Side-chain substitutions in a nanobody designed against 6-phosphogluconolactonase

The target was a bacterial 6-phosphogluconolactonase, an enzyme of the pentose phosphate pathway. The sequence used may represent a single domain.

Target sequence: MFDWILLGVGADGHTASLFPGQTNYDDANLSLVAAHPESGQLRVSKTARVLEAAKRISYLVLGAGKADIVEEINSSPANVLPYPAAKIHAKAGLTEWYLDLDAAAKIA

Starting nanobody (VHH): QVQLQESGGGLVQAGGSLRLSCAASGSIFDFDVLGWYRQAPGKQRELVAVIFGSGPPEADSVKGRFTISRDNAKNTVYLQMDSLRPEDTAVYYCNAFNSDYPDDEYWGQGTQVTVSS

The two are predicted to dock like this:
């Protein structure tokens, strides 16, 4: 169990090894095995339940290649998007985002 | 695939210093998030220090006493721990990933630090 989790964001909106279209947000287990949707590589990941149980989540996002996904997440309600990075937040705590200027270029 | 191995833990008197090392079996050059965590018995794993540009601040419990650094040529991350207190007693874990590929995260097995009063 973690008090503070650091997460990245893929350009497709995935975080950890939780991918759009394949994430069970109600998974009662602590971990899961996921196949990367492009490479097929198997990954062990924390479930959404474990991530959401943290007291603090920090999403860490750099670079111009992330500007589109950041804009989409910022402009839409969390429950509308298929992206795990848009849906997963600390349920009893703080969720925060750290962006450089390039990643934030479309939300200024 | 990268494996992380911590070393440098041990027994130290309060007020003393230790330097922890985390050696990677592969290049750490592409990892832009490098962190040290600790876990005492019966407690949650606590973030201690992180290297990430505009990232979050260091943990308040260690503010001003611990310094994280990296040496890319040696594929090693360090934690310099100064002014140690008995409350710093824990297993210390190294963590690394690239924020662009958040599915590709690595953890070490941990090194024990024990601070006696």
């Amino acid at each position: 169990m973690f008090d503070w989790i650091l997460l990245g964001v893929g350009a497709d909106g995935h975080t950890a090894s939780l991918f759009p279209g394949q994430t069970n947000y109600d998974d009662a287990n602590l971990s899961l095995v996921a196949a990367h949707p492009e490479s097929g590589q198997l990954r062990v990941s924390k479930t959404a339940r474990v991530l959401e149980a943290a007291k603090r989540i920090s999403y860490l996002v750099l670079g111009a290649g992330k500007a589109d996904i950041v804009e989409e997440i910022n402009s839409s309600p969390a429950n509308v998007l298929p992206y795990p990075a848009a849906k997963i937040h600390a349920k009893a705590g703080l969720t925060e985002w750290y962006l450089d200027l390039d990643a934030a270029a479309k939300i200024a | 695939q990268v494996q992380l191995q911590e070393s440098g833990g041990g027994l130290v008197q309060a007020g003393g210093s230790l330097r922890l090392s985390c050696a990677a079996s592969g290049s750490i050059f592409d990892f832009d998030v490098l962190g040290w965590y600790r876990q005492a018995p019966g407690k949650q794993r606590e973030l201690v220090a992180v290297i990430f540009g505009s990232g979050p601040p260091e943990a308040d419990s260690v503010k001003g006493r611990f310094t994280i650094s990296r040496d890319n040529a040696k594929n090693t991350v360090y934690l310099q721990m100064d002014s140690l207190r008995p409350e710093d007693t824990a297993v210390y874990y190294c963590n690394a990933f690239n924020s662009d590929y958040p599915d590709d995260e690595y953890w070490g097995q941990g090194t024990q630090v024990t601070v006696s009063s």

The site combined hydrophobic strand residues of the target (Trp4, Leu6, Leu60, Tyr98) with neighbouring loops and the basic residues Arg43, Lys46 and Lys66. Numbering runs sequentially along each chain and follows no antibody scheme. All structures and binding changes were computed from modelled interfaces, and none was measured. Each mutant was built from and compared with the best design so far, called the template.

1. Glu58 to Tyr in CDR2, with Glu105 to Gln in CDR3, was predicted to weaken binding greatly. In the template, Glu58 had no steady contact, whereas Glu105 formed a salt bridge with the target's Lys46. A neutral amide cannot preserve that charge pairing, which may have mattered, but the mutant could not be placed reliably and was discarded.

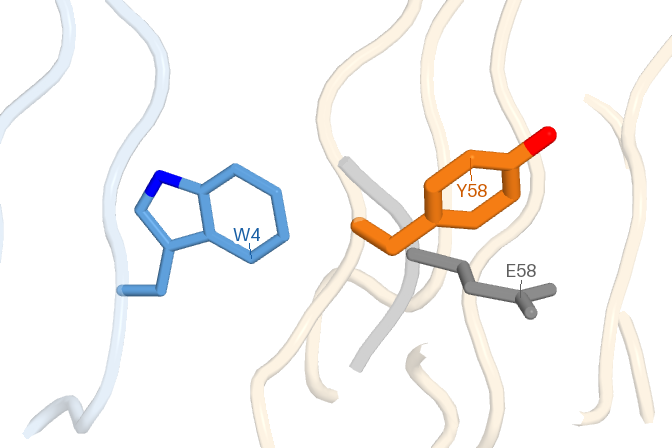
Glu58 to Tyr near the target's Trp4, with the old side chain in gray, the new one in orange and target residues in blue. Throughout, dashed lines are the polar contacts of just the one model drawn; only those that persist from model to model count as bonds in the text.

2. Asp32 to Tyr in CDR1, with Phe52 to Met and Pro57 to Phe in CDR2, underperformed badly in silico. Phe52 had rested against the target's Leu60 and Leu62, while the other two only grazed the surface. Exchanging its rigid ring for a flexible chain may have loosened this packing, although no dependable pose emerged to show it.

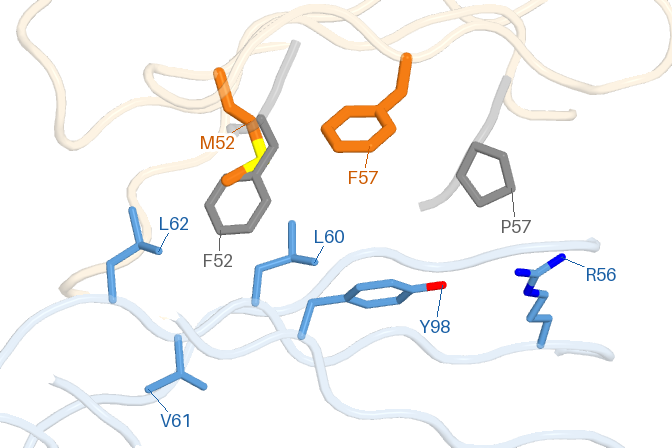
Phe52 to Met and Pro57 to Phe, laid onto the earlier pose, with the target's Arg56, Leu60, Leu62 and Tyr98.

3. With Pro57 to Val, Phe97 to Ile and Asp103 to Met, computed binding fell sharply. In CDR3, Phe97 had covered the target's Leu6 and Leu7, and Asp103 had made hydrogen bonds to its His14, Ala16 and Ser17 and a salt bridge to its Arg43. Methionine cannot replace a carboxylate in such a network, but the mutant's placement was too uncertain to assign a cause.

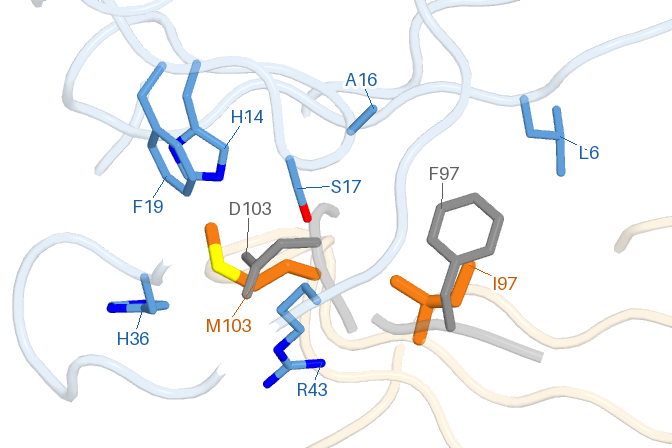
Asp103 to Met and Phe97 to Ile, with the target's Leu6, His14, Ser17 and Arg43.

4. Val50 to Trp in CDR2, with Pro102 to Thr and Asp104 to Glu in CDR3, was expected to hurt binding. Val50 had touched the target's Leu6, Pro102 had lain against its Gly8, Val9, His14 and Thr15, and Asp104 had paired with its Arg43. Added bulk or a looser loop might have been responsible, but the model settled on no trustworthy pose. The starting design remained the template.

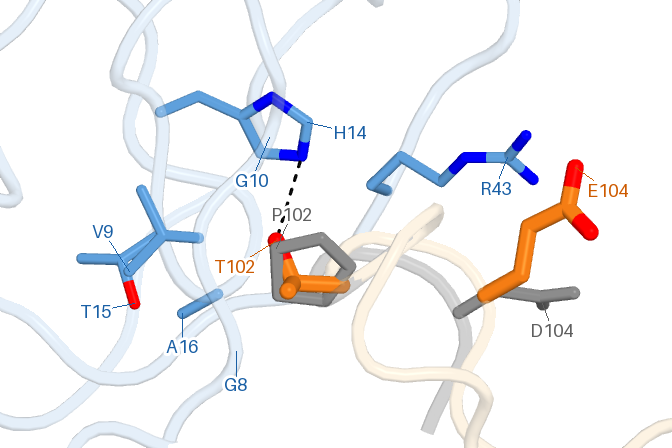
Pro102 to Thr and Asp104 to Glu, with the target's Gly8, Val9, His14, Thr15 and Arg43.

5. Val50 to Phe, with Ser99 to Ile in CDR3, was predicted to strengthen binding. Where valine had reached only the target's Leu6, the ring also met its Trp4, Leu60 and Tyr98. Ile99 stayed against the target's Leu60 but lacked the serine's backbone hydrogen bond to Val9. The pose shifted, and Pro102 lost most of its contacts. Burying more hydrophobic surface probably outweighed these losses, though neither substitution was tested alone. This mutant became the template.

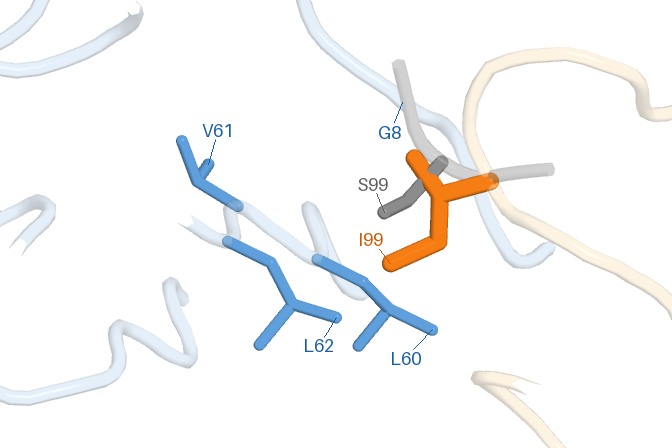
Ser99 to Ile, with the target's Gly8, Leu60, Val61 and Leu62.

6. Predicted binding was weaker with Asp32 to Glu and Phe50 to Ile. Isoleucine retained only the target's Leu6 among the ring's four partners, and Glu32 lost the aspartate's contact with the target's Leu62. In the shifted pose, Phe52 also left the target's Tyr98 and Leu99. A smaller, branched side chain seemed unable to span the patch that Phe50 had covered.

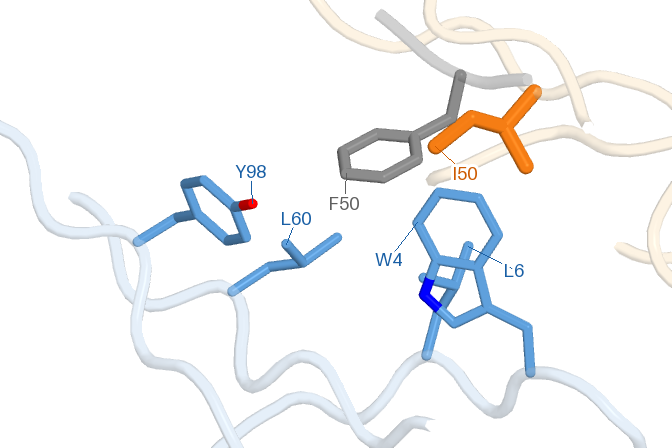
Phe50 to Ile, with the target's Trp4, Leu6, Leu60 and Tyr98.

7. Ala59 to Gly in CDR2, with Asp100 to Thr in CDR3, lowered computed binding. Without its methyl group, position 59 only brushed the target's Trp4, and neutral Thr100 gave up the salt bridge to the target's Lys66. Either loss could explain the result, which a new hydrogen bond from Glu58 to the target's Tyr98 did not offset.

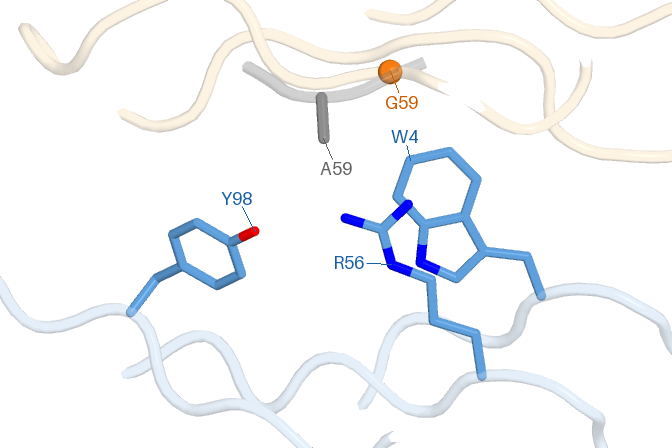
Ala59 to Gly, with the target's Trp4, Arg56 and Tyr98.

8. Phe50 to Leu together with Phe52 to Leu was expected to hurt binding severely. Between them, the two rings had covered the target's Trp4, Leu6, Leu60, Val61, Leu62, Tyr98 and Leu99. The mutant had no reliable pose, but since leucine is also hydrophobic, the outcome suggested that ring size and shape mattered here.

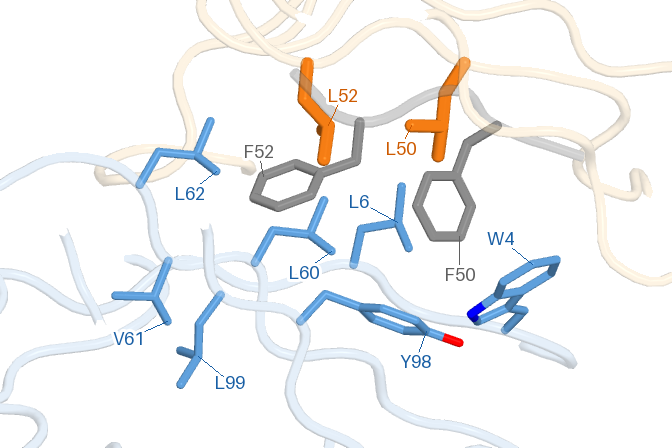
Phe50 to Leu and Phe52 to Leu, with the target's Trp4, Leu6, Leu60, Leu62 and Tyr98.

9. Phe50 to Leu, Ala59 to Gly and Asp103 to Glu together gave much weaker predicted binding. Leu50 touched only the target's Trp4, Gly59 lost its contact with that residue, and the pose moved. Because Glu103 preserved the salt bridge to the target's Arg43, the diminished hydrophobic packing was the likelier cause.

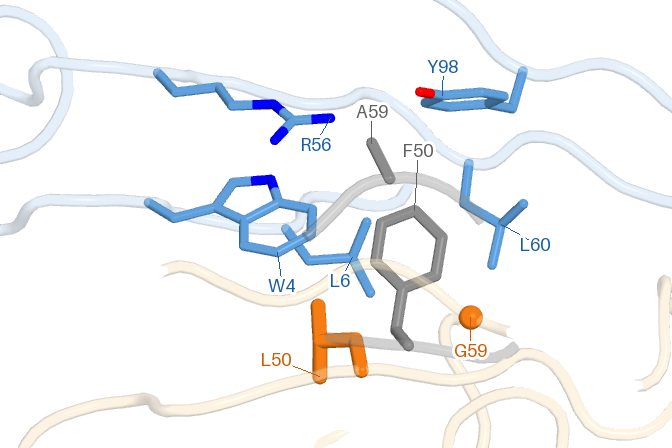
Phe50 to Leu and Ala59 to Gly, with the target's Trp4, Leu6, Leu60 and Tyr98.

10. Gly53 to Thr in CDR2 outperformed the template in silico. Neither residue made a steady contact with the target. Elsewhere, the nanobody's Asp60 gained packing against the target's Trp4 and a salt bridge to its Arg56, while Val33, Phe52 and Ala59 each lost a contact. Threonine restricts the backbone more than glycine, so it may have acted by shaping the loop. The substitution was carried forward.

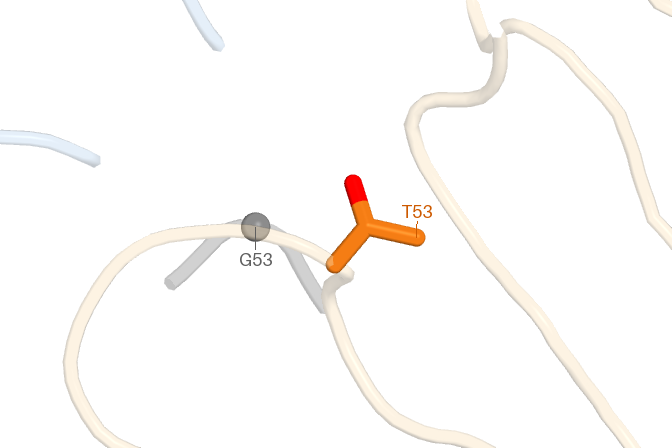
Gly53 to Thr, with the old binder laid onto the new pose and no target residue close enough to draw.

11. Ser54 to Gly in CDR2, with Asn98 to Asp in CDR3, was predicted to weaken binding. Neither position touched the target steadily, before or after. The nanobody's Asp60 exchanged its salt bridge to the target's Arg56 for a backbone hydrogen bond, but the contacts offered no clear explanation.

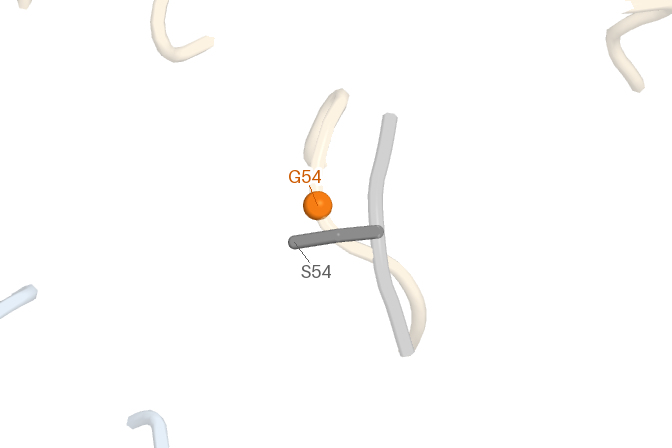
Ser54 to Gly, with no target residue close enough to draw.

12. Computed binding dropped steeply with Phe52 to Trp and Glu58 to Asn. Tryptophan kept the contacts with the target's Leu60 and Leu62 but lost its Tyr98, which Glu58 had also grazed and Asn58 did not. The larger ring may have fitted less well, although these modest changes did not fully account for so large a fall.

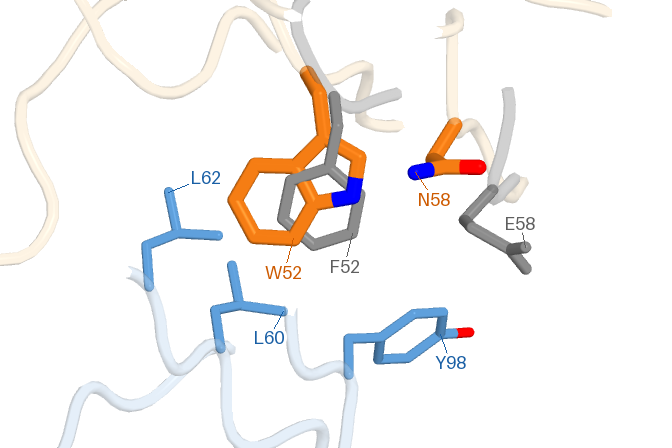
Phe52 to Trp and Glu58 to Asn, with the target's Leu60, Leu62 and Tyr98.

13. Phe31 to Leu in CDR1, with Ile99 to Thr and Asp100 to Glu, underperformed in silico. Position 31 had no steady contact in either form. Thr99 kept the target's Leu60 and gained a backbone hydrogen bond with its Lys66, but lost its Leu62, while Glu100 failed to maintain the salt bridge to Lys66. Reduced packing and the lost charge pair were both plausible causes.

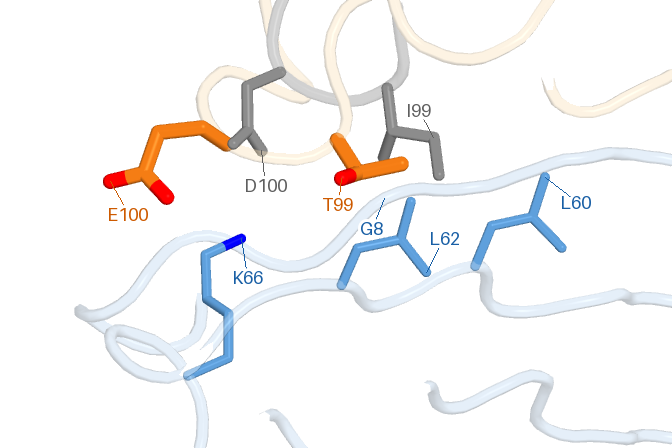
Ile99 to Thr and Asp100 to Glu, with the target's Gly8, Leu60, Leu62 and Lys66.

14. Asp32 to Glu, Phe97 to Leu and Asp100 to Glu were together expected to hurt binding considerably. Yet Glu32 still met the target's Leu62, Leu97 still met its Leu6, and Glu100 held the salt bridge to its Lys66 while also reaching Gly10 and His14. The pose shifted and CDR3 gained hydrogen bonds, so the contacts left the decline unexplained.

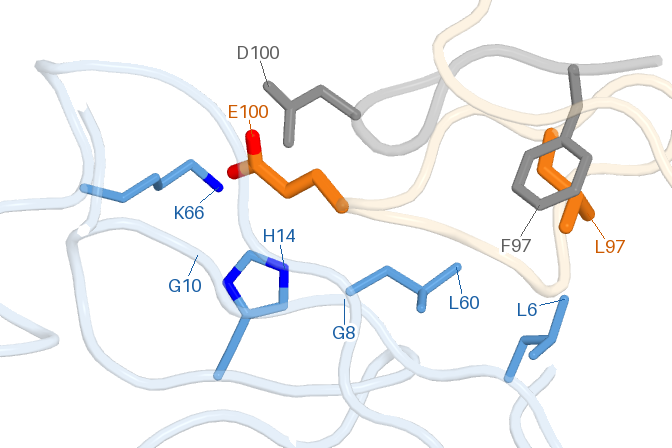
Asp100 to Glu and Phe97 to Leu, with the target's Leu6, Gly10, His14 and Lys66.

15. Glu58 to Tyr on its own left predicted binding essentially unchanged. Tyr58 made a backbone hydrogen bond with the target's Arg56, where glutamate had only skimmed its Tyr98. In the shifted pose, Pro57 and Ala59 settled against the target's Trp4, but the nanobody's Asp60 lost both Trp4 and its salt bridge to Arg56. Gains and losses apparently cancelled, and the template was retained.

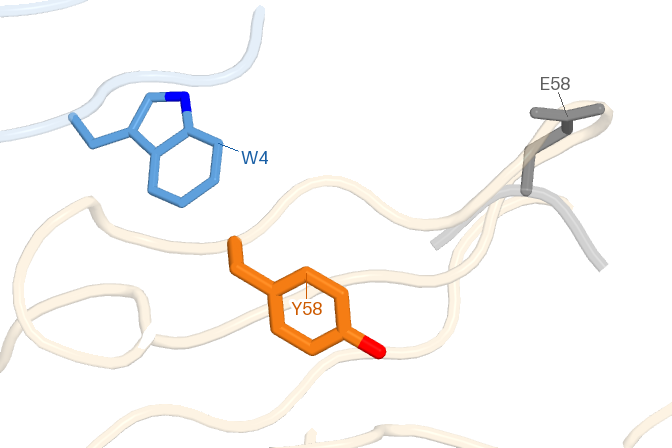
Glu58 to Tyr near the target's Trp4, with the old binder laid onto the new pose.

16. Phe50 to Leu, Glu58 to Asp and Ile99 to Val made predicted binding far weaker. All three shortened a side chain, including the ring on the target's Trp4, Leu6, Leu60 and Tyr98 and the isoleucine on its Leu60 and Leu62. Poorer hydrophobic coverage was a reasonable inference, though the mutant could not be positioned with confidence.

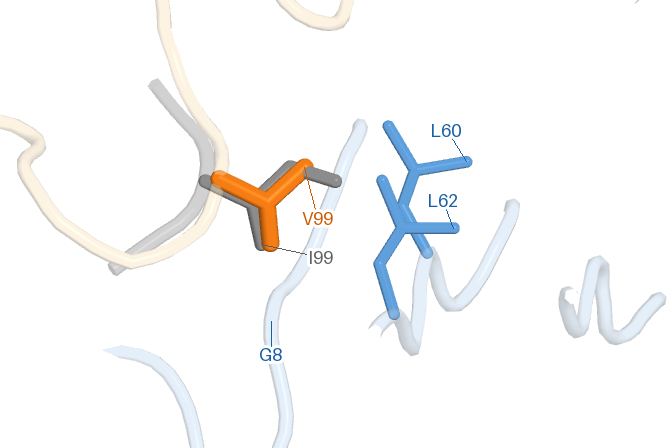
Ile99 to Val, with the target's Gly8, Leu60 and Leu62.

17. Gly55 to Ile in CDR2, with Glu58 to Tyr and Glu105 to Gln, raised computed binding. Tyr58 again made the backbone hydrogen bond with the target's Arg56, while positions 55 and 105 had no steady contact before or after. Val33, Phe52 and Thr53 gained contacts with the target's Leu60, Val61 and Asp100, respectively. Since Tyr58 alone had been neutral, the benefit probably required at least one of the other substitutions, perhaps through loop shape. Unlike in mutant 1, Glu105 had no salt bridge to lose, which may explain why its replacement was tolerated. This mutant became the template.

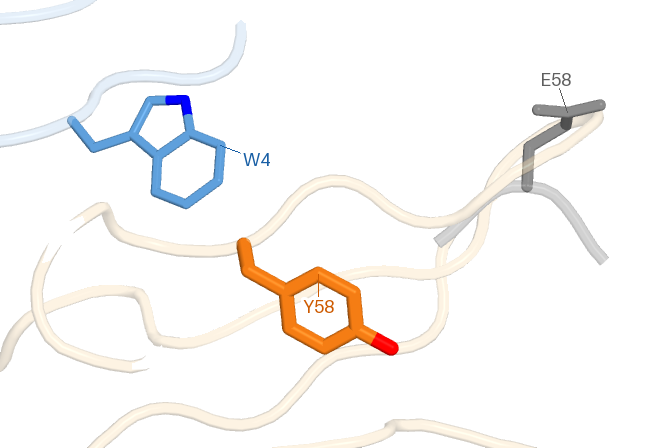
Glu58 to Tyr beside the target's Trp4, shown with the old binder laid onto the new pose.

18. Ile99 to Asp with Asp100 to Glu underperformed by a wide margin in silico. Ile99 had lain against the target's Leu7, Gly8 and Leu60, of which aspartate kept only Leu60. Glu100 retained the salt bridge to the target's Lys66, so the likelier cost was placing a charge, which prefers water, against a nonpolar surface.

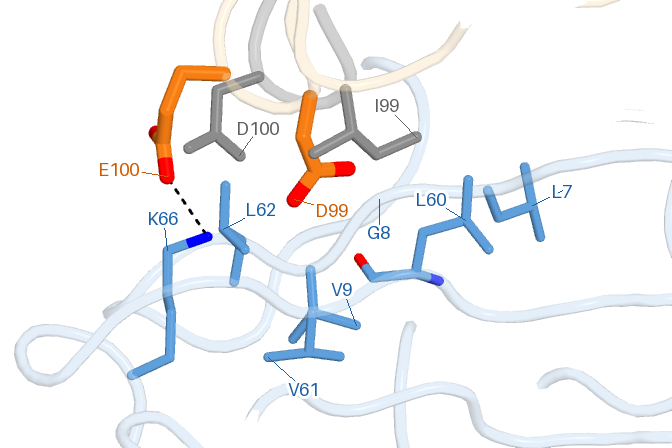
Ile99 to Asp and Asp100 to Glu, with the target's Leu7, Gly8, Leu60 and Lys66.

19. Phe31 to Leu, Phe50 to Val and Tyr58 to Glu were predicted to weaken binding markedly. Position 31 remained without a steady contact, and Glu58 kept the backbone hydrogen bond with the target's Arg56. Val50 touched the target's Trp4 and Leu6 but no longer reached its Leu60 or Tyr98, making the missing ring the most probable cause.

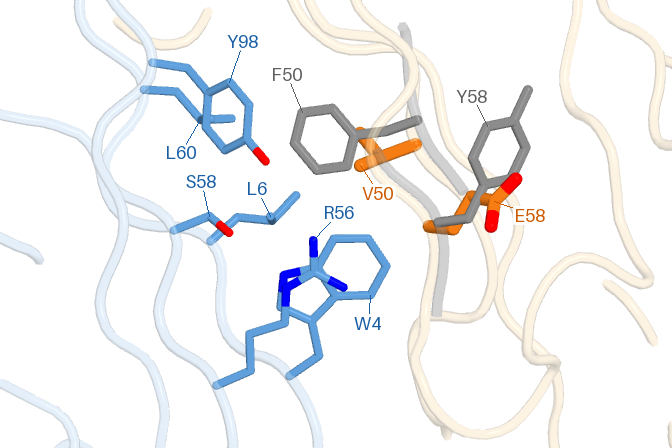
Phe50 to Val and Tyr58 to Glu, with the target's Trp4, Leu6, Arg56, Leu60 and Tyr98.

Mutant 17 was the best design overall. It carried Val50 to Phe, Gly53 to Thr, Gly55 to Ile, Glu58 to Tyr, Ser99 to Ile and Glu105 to Gln. Its predicted binding was far stronger than that of the starting design, although its interface was modelled with only moderate confidence.

Final nanobody: QVQLQESGGGLVQAGGSLRLSCAASGSIFDFDVLGWYRQAPGKQRELVAFIFTSIPPYADSVKGRFTISRDNAKNTVYLQMDSLRPEDTAVYYCNAFNIDYPDDQYWGQGTQVTVSS

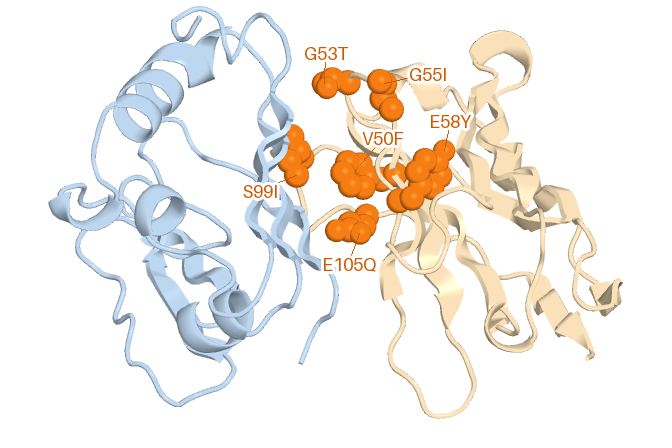
The final complex, with the target in pale blue, the nanobody in pale orange and side chains that differ from the start as orange spheres.

The predictions favored a binder that covered the target's hydrophobic strands: Phe50 over Trp4, Leu6, Leu60 and Tyr98, Phe52 over Leu60, Val61, Leu62 and Tyr98, and Ile99 against Leu7, Gly8 and Leu60. The nanobody's Leu47, Pro57, Ala59 and Phe97 completed this surface, while its Asp100 and Asp103 paired with the target's Lys66 and Arg43. Within CDR2, threonine was favored over glycine at position 53, and Ile55 may also have helped shape the loop.

The choices to avoid, by these predictions, were aliphatic residues at position 50, tryptophan at 50 or 52, loss of the ring at 52 or 97, smaller or charged replacements for Ile99, and glycine at 59. Every mutant that replaced Asp100 also underperformed in silico, even when glutamate kept the salt bridge. Because these substitutions were all made in combination, the support was firmer for the overall pattern, a well-fitted hydrophobic centre flanked by acidic side chains, than for any single position.